Designing a minibinder against MsrB

The target is the peptide methionine sulfoxide reductase MsrB from Cellvibrio japonicus, an enzyme that repairs oxidized methionine in proteins.

Target sequence: MSDNEKFNDALWREKLTPEQYRICREKGTERPFTGEYWQEFRPGRYHCRCCGELLFDADTKFDAGCGWPSFYTPATKTAVREQLDTSHGMYRTEVLCRRCDCHLGHVFTDGPEPTGLRYCINSASIVLDSEQVSFTPSTL

The design begins as this 73-residue minibinder: DKEEKYLKKFSKRMVKKYGKKMLDFLQTKEGKDLIYDIFAILGGNPSDEDEEKLFAKYLKKNPNNPLRDLVLQ

Backbone model:
């Protein structure tokens, strides 16, 4: 059995926009200050754009001033996988969705308490499910 | 405004390292985009050494960049 039967690359190319594919599957980085979520602070949960796995909670999102959504911890201990990234001749820690290996971004050690970590995440790799309480504003 | 101050500081260093021809490039959209790409790769808190290494690498990779020869030394 080929890996294509589990996570078919042709399926990702159909489901994702070209920019989402470049980021999620080809490890690209979105331009700072252009993503959907860099100024987004509504409550809710962020899921993997590719496979839908829960990755981050809005409660851990903070304004890093860097032009990307930033979180100080994943939603669960098993949400993400980390690996050494020596691309571009530098030493970084890549963050991936543990379930489907969607490229999410990188984690740095210059983050706020309680963790000291900054998960610097591409908006194109995540989808906010803002769990709004449904209410209708007064119509008069 | 941290990002604009970073852009100016980075540009000054690259002009000092590579000469005045670099100034024209760094004032273009393409030049500013490259500076922001380096900012992204380095996580928004770059060291001078990593910036210069990555800047040179990107210019070397672009065959249409007229400044490529300045960084190939």

The site on the target combines strands and loops. The strands supply residues such as Arg92, His106, Phe108 and Arg118. The loops supply the stretch from Thr29 to Phe33, along with Asp63, Trp68, His88, Met90 and Asp110, among others.

All structures and changes in binding described here are computed predictions, with nothing measured at the bench. Each mutant carries substitutions in the binder and is compared with the baseline, the best design so far, from which it is made.

1. Q: What happens on changing lysine 29 to glutamate and glycine 43 to asparagine?

A: Predicted binding is essentially unchanged. One substitution reverses a charge in the binder's third helix, and the other adds an amide to the following loop. Neither the starting design nor the mutant can be placed reliably on the target, so there are no contacts to compare. The starting design remains the baseline.

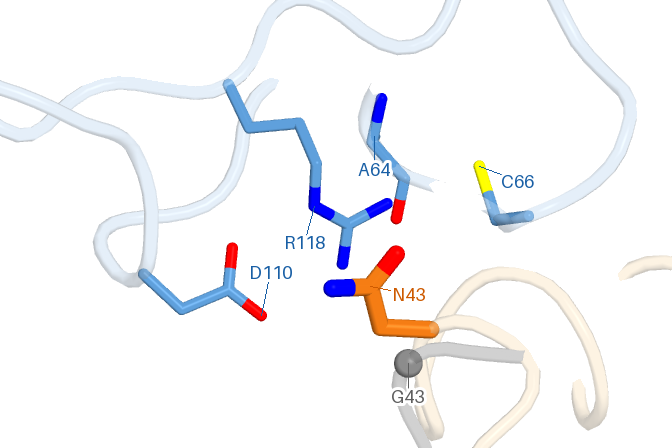
Glycine 43 to asparagine, with the old binder overlaid on the new pose, near target Ala64, Cys66, Asp110 and Arg118 (old side chain gray, new one orange, target residues blue). The close-ups each come from a single predicted structure, whose polar contacts are dashed; some don't hold up in repeat predictions, and the text doesn't count them.

2. Q: What does lysine 2 to glutamine do in the first helix?

A: The mutant performs on a par with the baseline in silico. Removing this positive charge leaves the binder still without a well-defined position on the target, and the substitution is dropped.

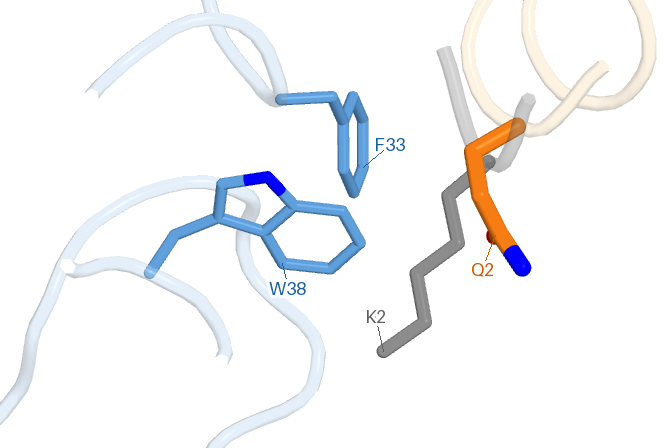
Lysine 2 to glutamine, overlaid on the new pose near target Phe33 and Trp38.

3. Q: What follows from phenylalanine 39 to methionine, glycine 43 to asparagine and asparagine 45 to serine?

A: Together they are predicted to boost binding greatly, and the binder now takes a definite position. Its Met39, in the third helix, lies against target Pro32 and Phe33, a nonpolar patch that plausibly suits a flexible hydrophobic side chain. In the binder's loop, Asn43 touches target Thr29 and hydrogen bonds to His106, while Ser45 rests on target Phe108. This mutant alone cannot assign the credit. All three substitutions enter the baseline.

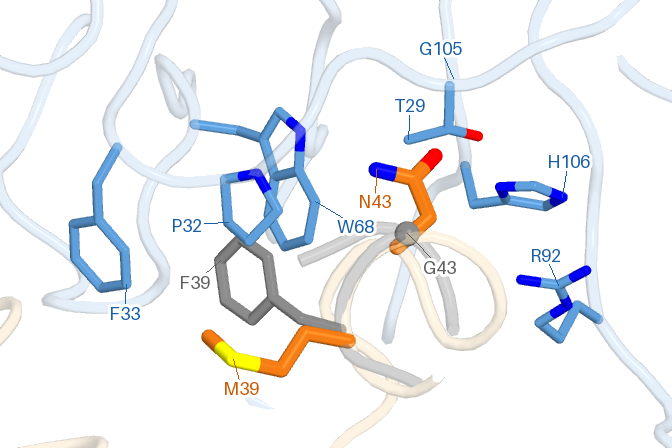
Glycine 43 to asparagine and phenylalanine 39 to methionine, overlaid on the new pose near target Thr29, Pro32, Phe33 and His106.

4. Q: What is the effect of returning asparagine 43 to glycine?

A: Binding is expected to stay about level. The side-chain hydrogen bond to target His106 disappears, and glycine only grazes the surroundings, including target Thr29 and Trp68. Elsewhere, binder Tyr6 gains a contact with target Gly65. Asn43 thus seems dispensable, which points to Met39, Ser45 or both as the source of the earlier gain. The baseline keeps Asn43.

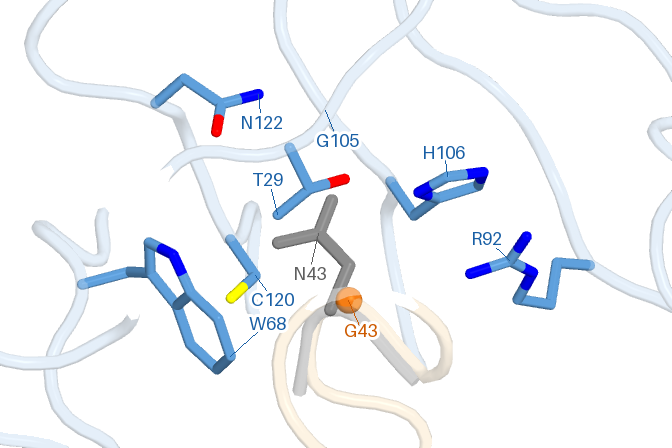
Asparagine 43 to glycine, with target Thr29, Trp68, Arg92 and His106.

5. Q: How does the binder fare with isoleucine 41 to glutamine, glycine 44 to glutamate and proline 46 to asparagine?

A: It underperforms badly in silico and loses its defined position. In the baseline, Ile41 of the third helix leans on target His88 and makes a backbone hydrogen bond to Arg92. In the loop, Gly44 bonds through its backbone to target Arg118, and Pro46 meets target Phe108 and Asp110. Replacing both glycine and proline may alter the loop's shape, though the substitutions cannot be judged separately. None is kept.

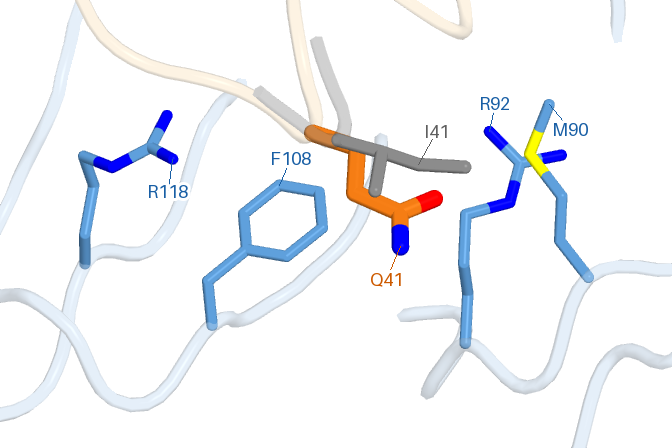
Isoleucine 41 to glutamine, overlaid on the new pose near target Met90, Arg92, Phe108 and Arg118.

6. Q: What about asparagine 43 to alanine?

A: This mutant is expected to be a weaker binder. It sits differently, with Ala43 against target Cys66 instead of Thr29 and His106. The missing hydrogen bond is an unlikely explanation, since glycine lacks it too. Glycine and asparagine both readily take backbone angles that alanine disfavors, so the loop may need such a turn here. Asn43 stays.

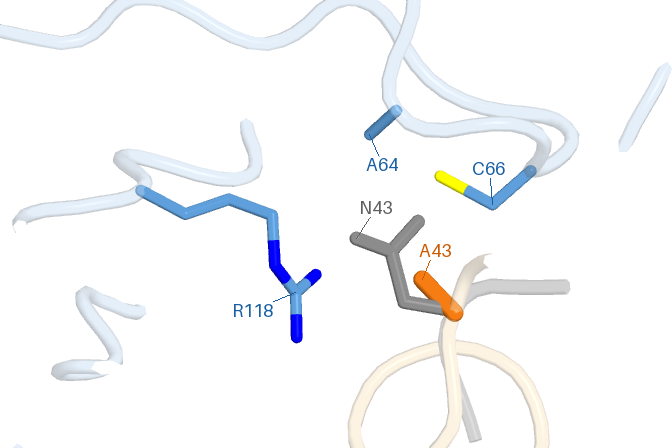
Asparagine 43 to alanine, overlaid on the new pose near target Ala64, Cys66 and Arg118.

7. Q: What comes of lysine 2 to glutamate, isoleucine 41 to glutamate and asparagine 43 to glycine?

A: The set is predicted to diminish binding. Binder Lys2 forms a salt bridge with target Asp63, whereas Glu2 brings a like charge near it and touches target Gly65. Glu41 keeps isoleucine's contacts and adds a hydrogen bond to target His88, while Gly43 again makes only glancing contact. Binder Tyr36 shifts from target Pro32 to Phe33, and binder Leu54 leaves target Met90. Charge repulsion is a plausible contributor, but it is not isolated. The baseline stands.

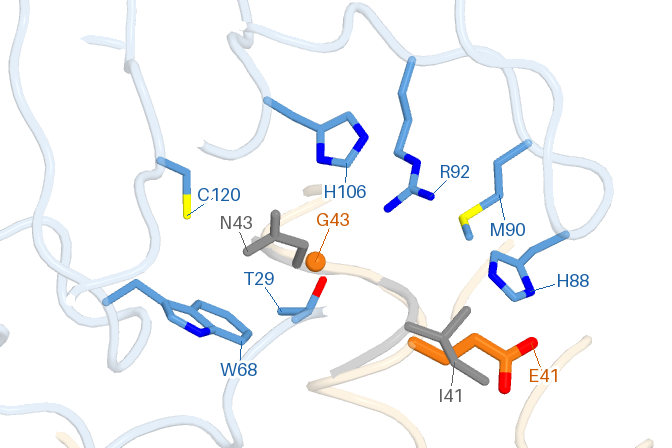
Asparagine 43 to glycine and isoleucine 41 to glutamate, with target Thr29, His88, Arg92 and His106.

8. Q: What do tyrosine 6 to methionine and lysine 20 to aspartate do?

A: The mutant outperforms the baseline in silico. Met6, in the first helix, lies against target Phe33 just as tyrosine does. Position 20, in the second helix, has no lasting contact with the target before or after. Binder Met39 loses touch with target Phe33 but stays on Pro32. These contacts do not explain the gain or say which substitution brings it. Both are carried forward.

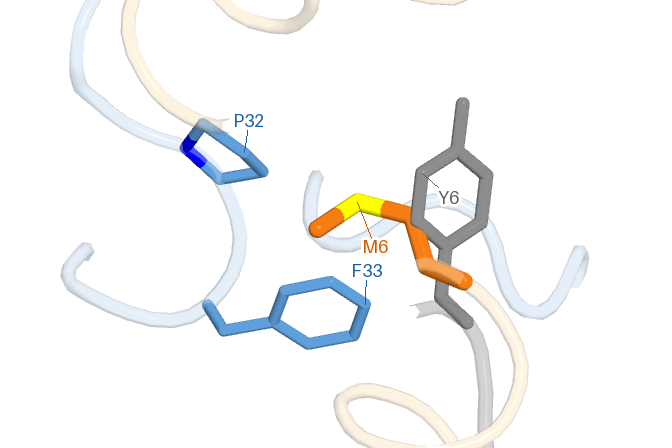
Tyrosine 6 to methionine, with target Pro32 and Phe33.

9. Q: What results from tyrosine 36 to aspartate, glycine 44 to tyrosine and serine 45 to valine?

A: A far weaker binder is expected, with no reliable placement. In the baseline, Tyr36 of the third helix covers target Arg31 and Pro32, Gly44 bonds to target Arg118, and Ser45 touches target Phe108. Aspartate lacks tyrosine's broad ring surface, and the larger loop residues may not fit so near the target's strands. Either could account for the loss, and the mutant is set aside.

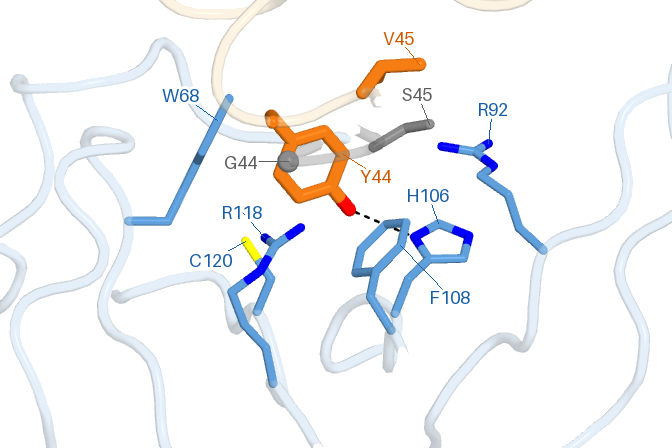
Glycine 44 to tyrosine and serine 45 to valine, with target Trp68, His106, Phe108 and Arg118.

10. Q: How do methionine 39 to leucine and glycine 44 to valine affect the design?

A: They are predicted to diminish binding sharply. The mutant has no dependable position, so neither Met39's contact with target Pro32 nor Gly44's bond to target Arg118 has a clear counterpart. Valine restricts the backbone far more than glycine and may distort the loop, although branched leucine could also fit less well than methionine. Neither is adopted.

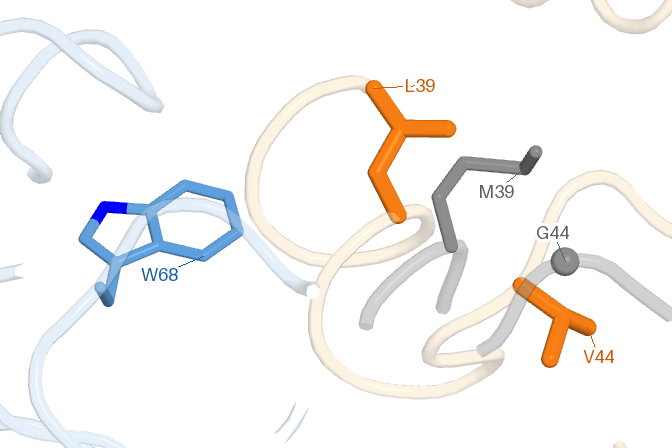
Glycine 44 to valine and methionine 39 to leucine, overlaid on the new pose near target Trp68.

11. Q: What does lysine 2 to glutamine do on the present baseline?

A: It makes no appreciable difference to predicted binding. The salt bridge with target Asp63 gives way to a hydrogen bond, and Gln2 also touches target Phe33. Binder Ala40 loses its backbone hydrogen bond to target Thr29. A neutral donor appears to serve beside Asp63 about as well as a positive charge. Lys2 is retained.

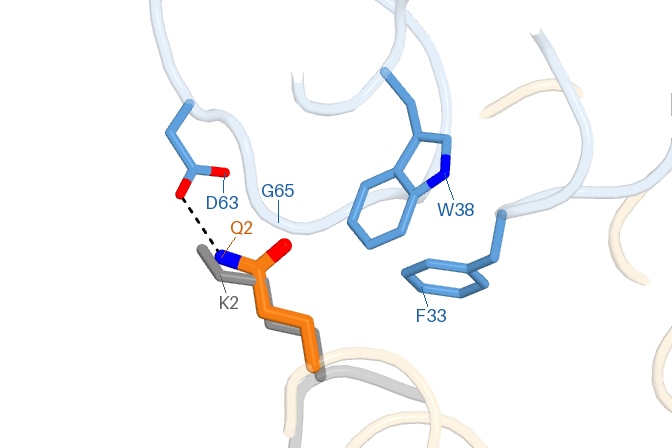
Lysine 2 to glutamine, with target Phe33, Trp38, Asp63 and Gly65.

12. Q: What happens with methionine 6 to phenylalanine, leucine 42 to methionine and glycine 44 to tryptophan?

A: In silico, the mutant underperforms by a wide margin, and its position becomes uncertain. The baseline has Met6 on target Phe33, with the backbones of Leu42, at the end of the third helix, and Gly44 bonded to target Arg92 and Arg118 respectively. Tryptophan's bulk could prevent that close approach. The result fits the other Gly44 replacements, though each comes with further substitutions. The baseline is unchanged.

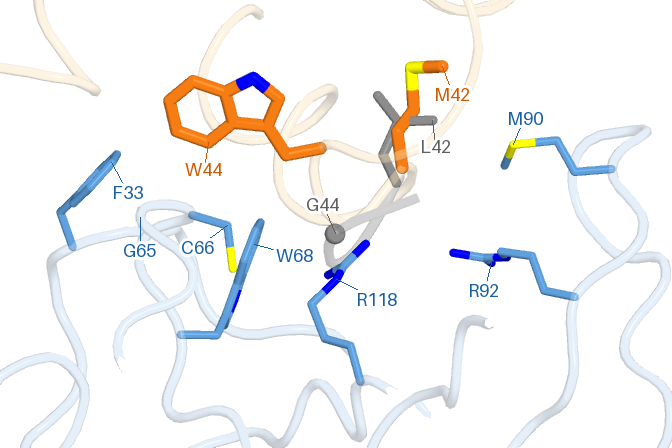
Glycine 44 to tryptophan and leucine 42 to methionine, with target Trp68, Met90, Arg92 and Arg118.

13. Q: What about methionine 6 to tyrosine, alanine 40 to phenylalanine and isoleucine 41 to asparagine?

A: This combination is expected to be a much weaker binder, and it cannot be placed with confidence. In the baseline, Met6 touches target Phe33, Ala40's backbone bonds to target Thr29, and Ile41 engages target His88 and Arg92. Earlier designs dock with Tyr6, so suspicion falls on the other two: phenylalanine may crowd the target's loop, and asparagine may destabilize the binder's helix. None is kept.

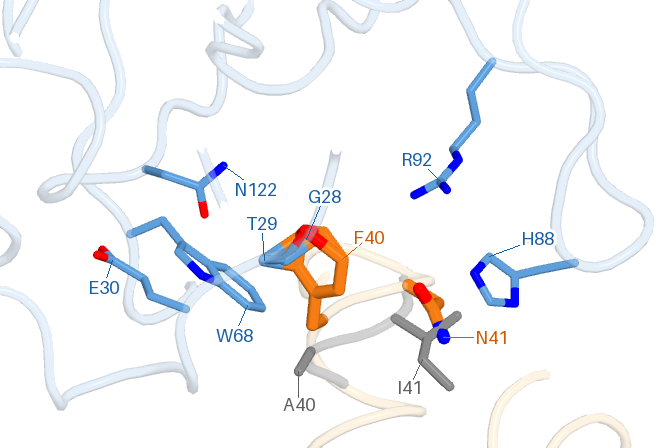
Alanine 40 to phenylalanine and isoleucine 41 to asparagine, with target Thr29, Trp68, His88 and Arg92.

14. Q: What follows from lysine 2 to leucine, alanine 40 to histidine and asparagine 43 to isoleucine?

A: These are predicted to diminish binding severely, leaving no clear docking arrangement. Leucine cannot replace lysine's salt bridge to target Asp63. Histidine adds bulk where Ala40 bonds to target Thr29, and isoleucine may resist the turn that Asn43 makes beside target His106. Any of these could contribute, and the baseline holds.

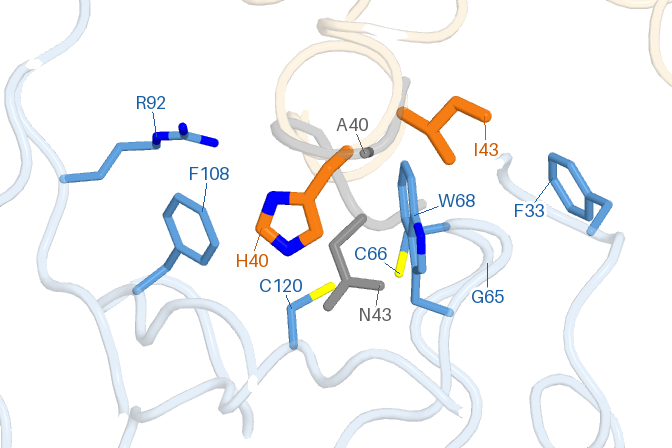
Asparagine 43 to isoleucine and alanine 40 to histidine, overlaid on the new pose near target Phe33, Cys66, Trp68 and Arg92.

15. Q: How does the design respond to asparagine 43 to alanine with serine 45 to histidine?

A: It underperforms heavily in silico and docks differently. Ala43 again trades target Thr29 and His106 for Cys66, while His45 hydrogen bonds to target Asp110 in place of serine's contact with Phe108. The loss is larger than with alanine alone, suggesting that histidine adds a cost, although the baselines differ. Both substitutions are discarded.

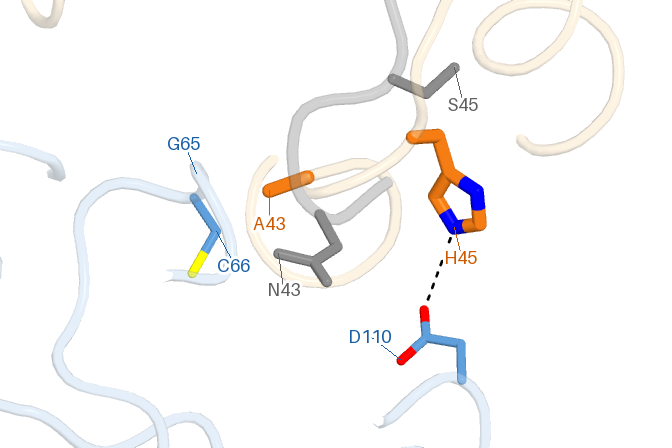
Asparagine 43 to alanine and serine 45 to histidine, overlaid on the new pose near target Gly65, Cys66 and Asp110.

16. Q: What comes of lysine 2 to glutamate, alanine 40 to glycine and isoleucine 41 to valine?

A: The mutant is expected to be a weaker binder. Glu2 touches target Phe33 but forfeits the salt bridge to Asp63. Gly40 loses the backbone bond to target Thr29 and merely brushes that loop. Val41 preserves the contacts with target His88 and Arg92, making the first two substitutions the likelier causes. The baseline stays as it is.

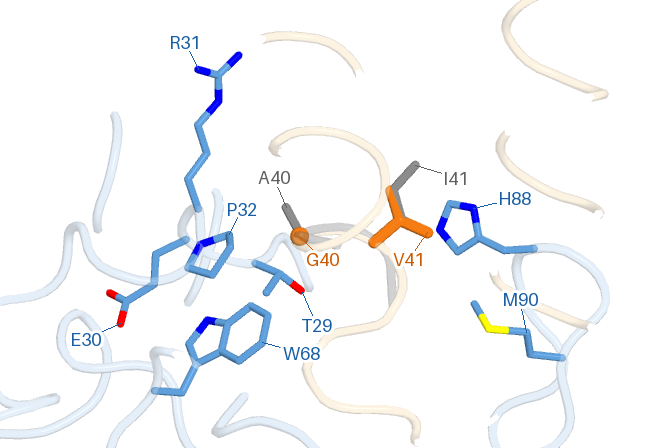
Alanine 40 to glycine and isoleucine 41 to valine, with target Thr29, Pro32, Trp68 and His88.

17. Q: What is the effect of isoleucine 41 to threonine?

A: It is predicted to boost binding slightly. Thr41 rests on target His88 and keeps the backbone hydrogen bond to Arg92, as isoleucine does. A smaller, more polar branched side chain may suit the histidine, but the unchanged contacts offer no direct explanation. The substitution is kept.

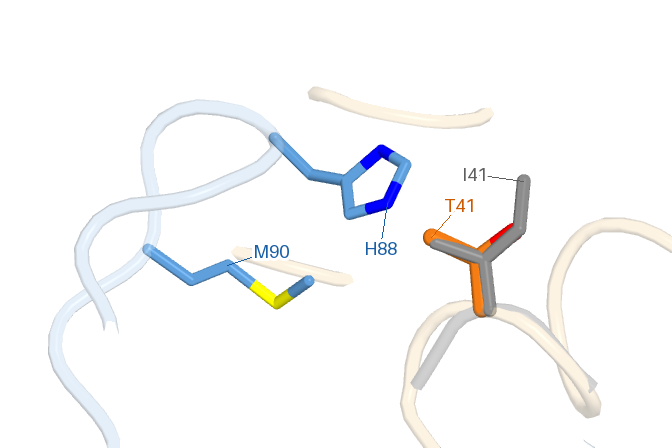
Isoleucine 41 to threonine, with target His88 and Met90.

Mutant 17 is the best design overall: DKEEKMLKKFSKRMVKKYGDKMLDFLQTKEGKDLIYDIMATLNGSPSDEDEEKLFAKYLKKNPNNPLRDLVLQ

It differs from the start by Met6, Asp20, Met39, Thr41, Asn43 and Ser45. It is expected to be a far stronger binder than the starting design, though confidence in its modelled interface is only moderate.

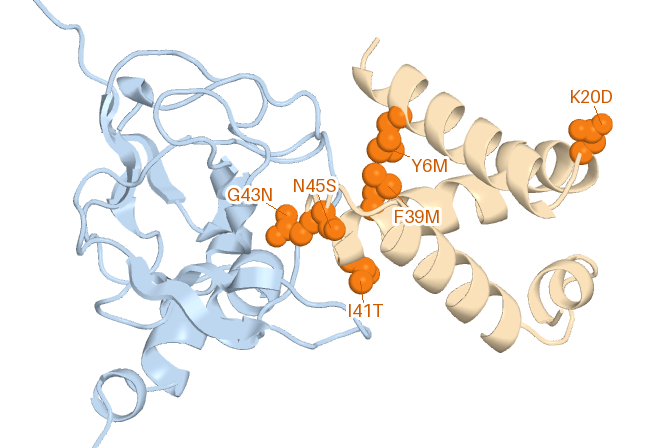
The final complex, with the target pale blue, the binder pale orange and the side chains that differ from the start as orange spheres.

For this target, the predictions favor a helix end and loop that bring the binder's backbone close to the target's arginines, with Thr41 and Leu42 bonding to Arg92 and Gly44 to Arg118. The favored binder residues here are alanine at 40, threonine or isoleucine at 41, asparagine or glycine at 43 and glycine at 44, followed by serine and proline against target Phe108.

They also favor nonpolar cover for target Pro32 and Phe33, supplied by binder Met6, Tyr36 and Met39, and for target Met90, supplied by binder Leu54. Lysine or glutamine at position 2 suits target Asp63, and binder Asp33 pairs with target Arg31 in the final model.

The predictions argue most directly against alanine at binder position 43. On the less certain evidence of combined substitutions, they also disfavor glutamate at 2, bulky rings at 40 or 45, and any of the tried replacements for glycine at 44.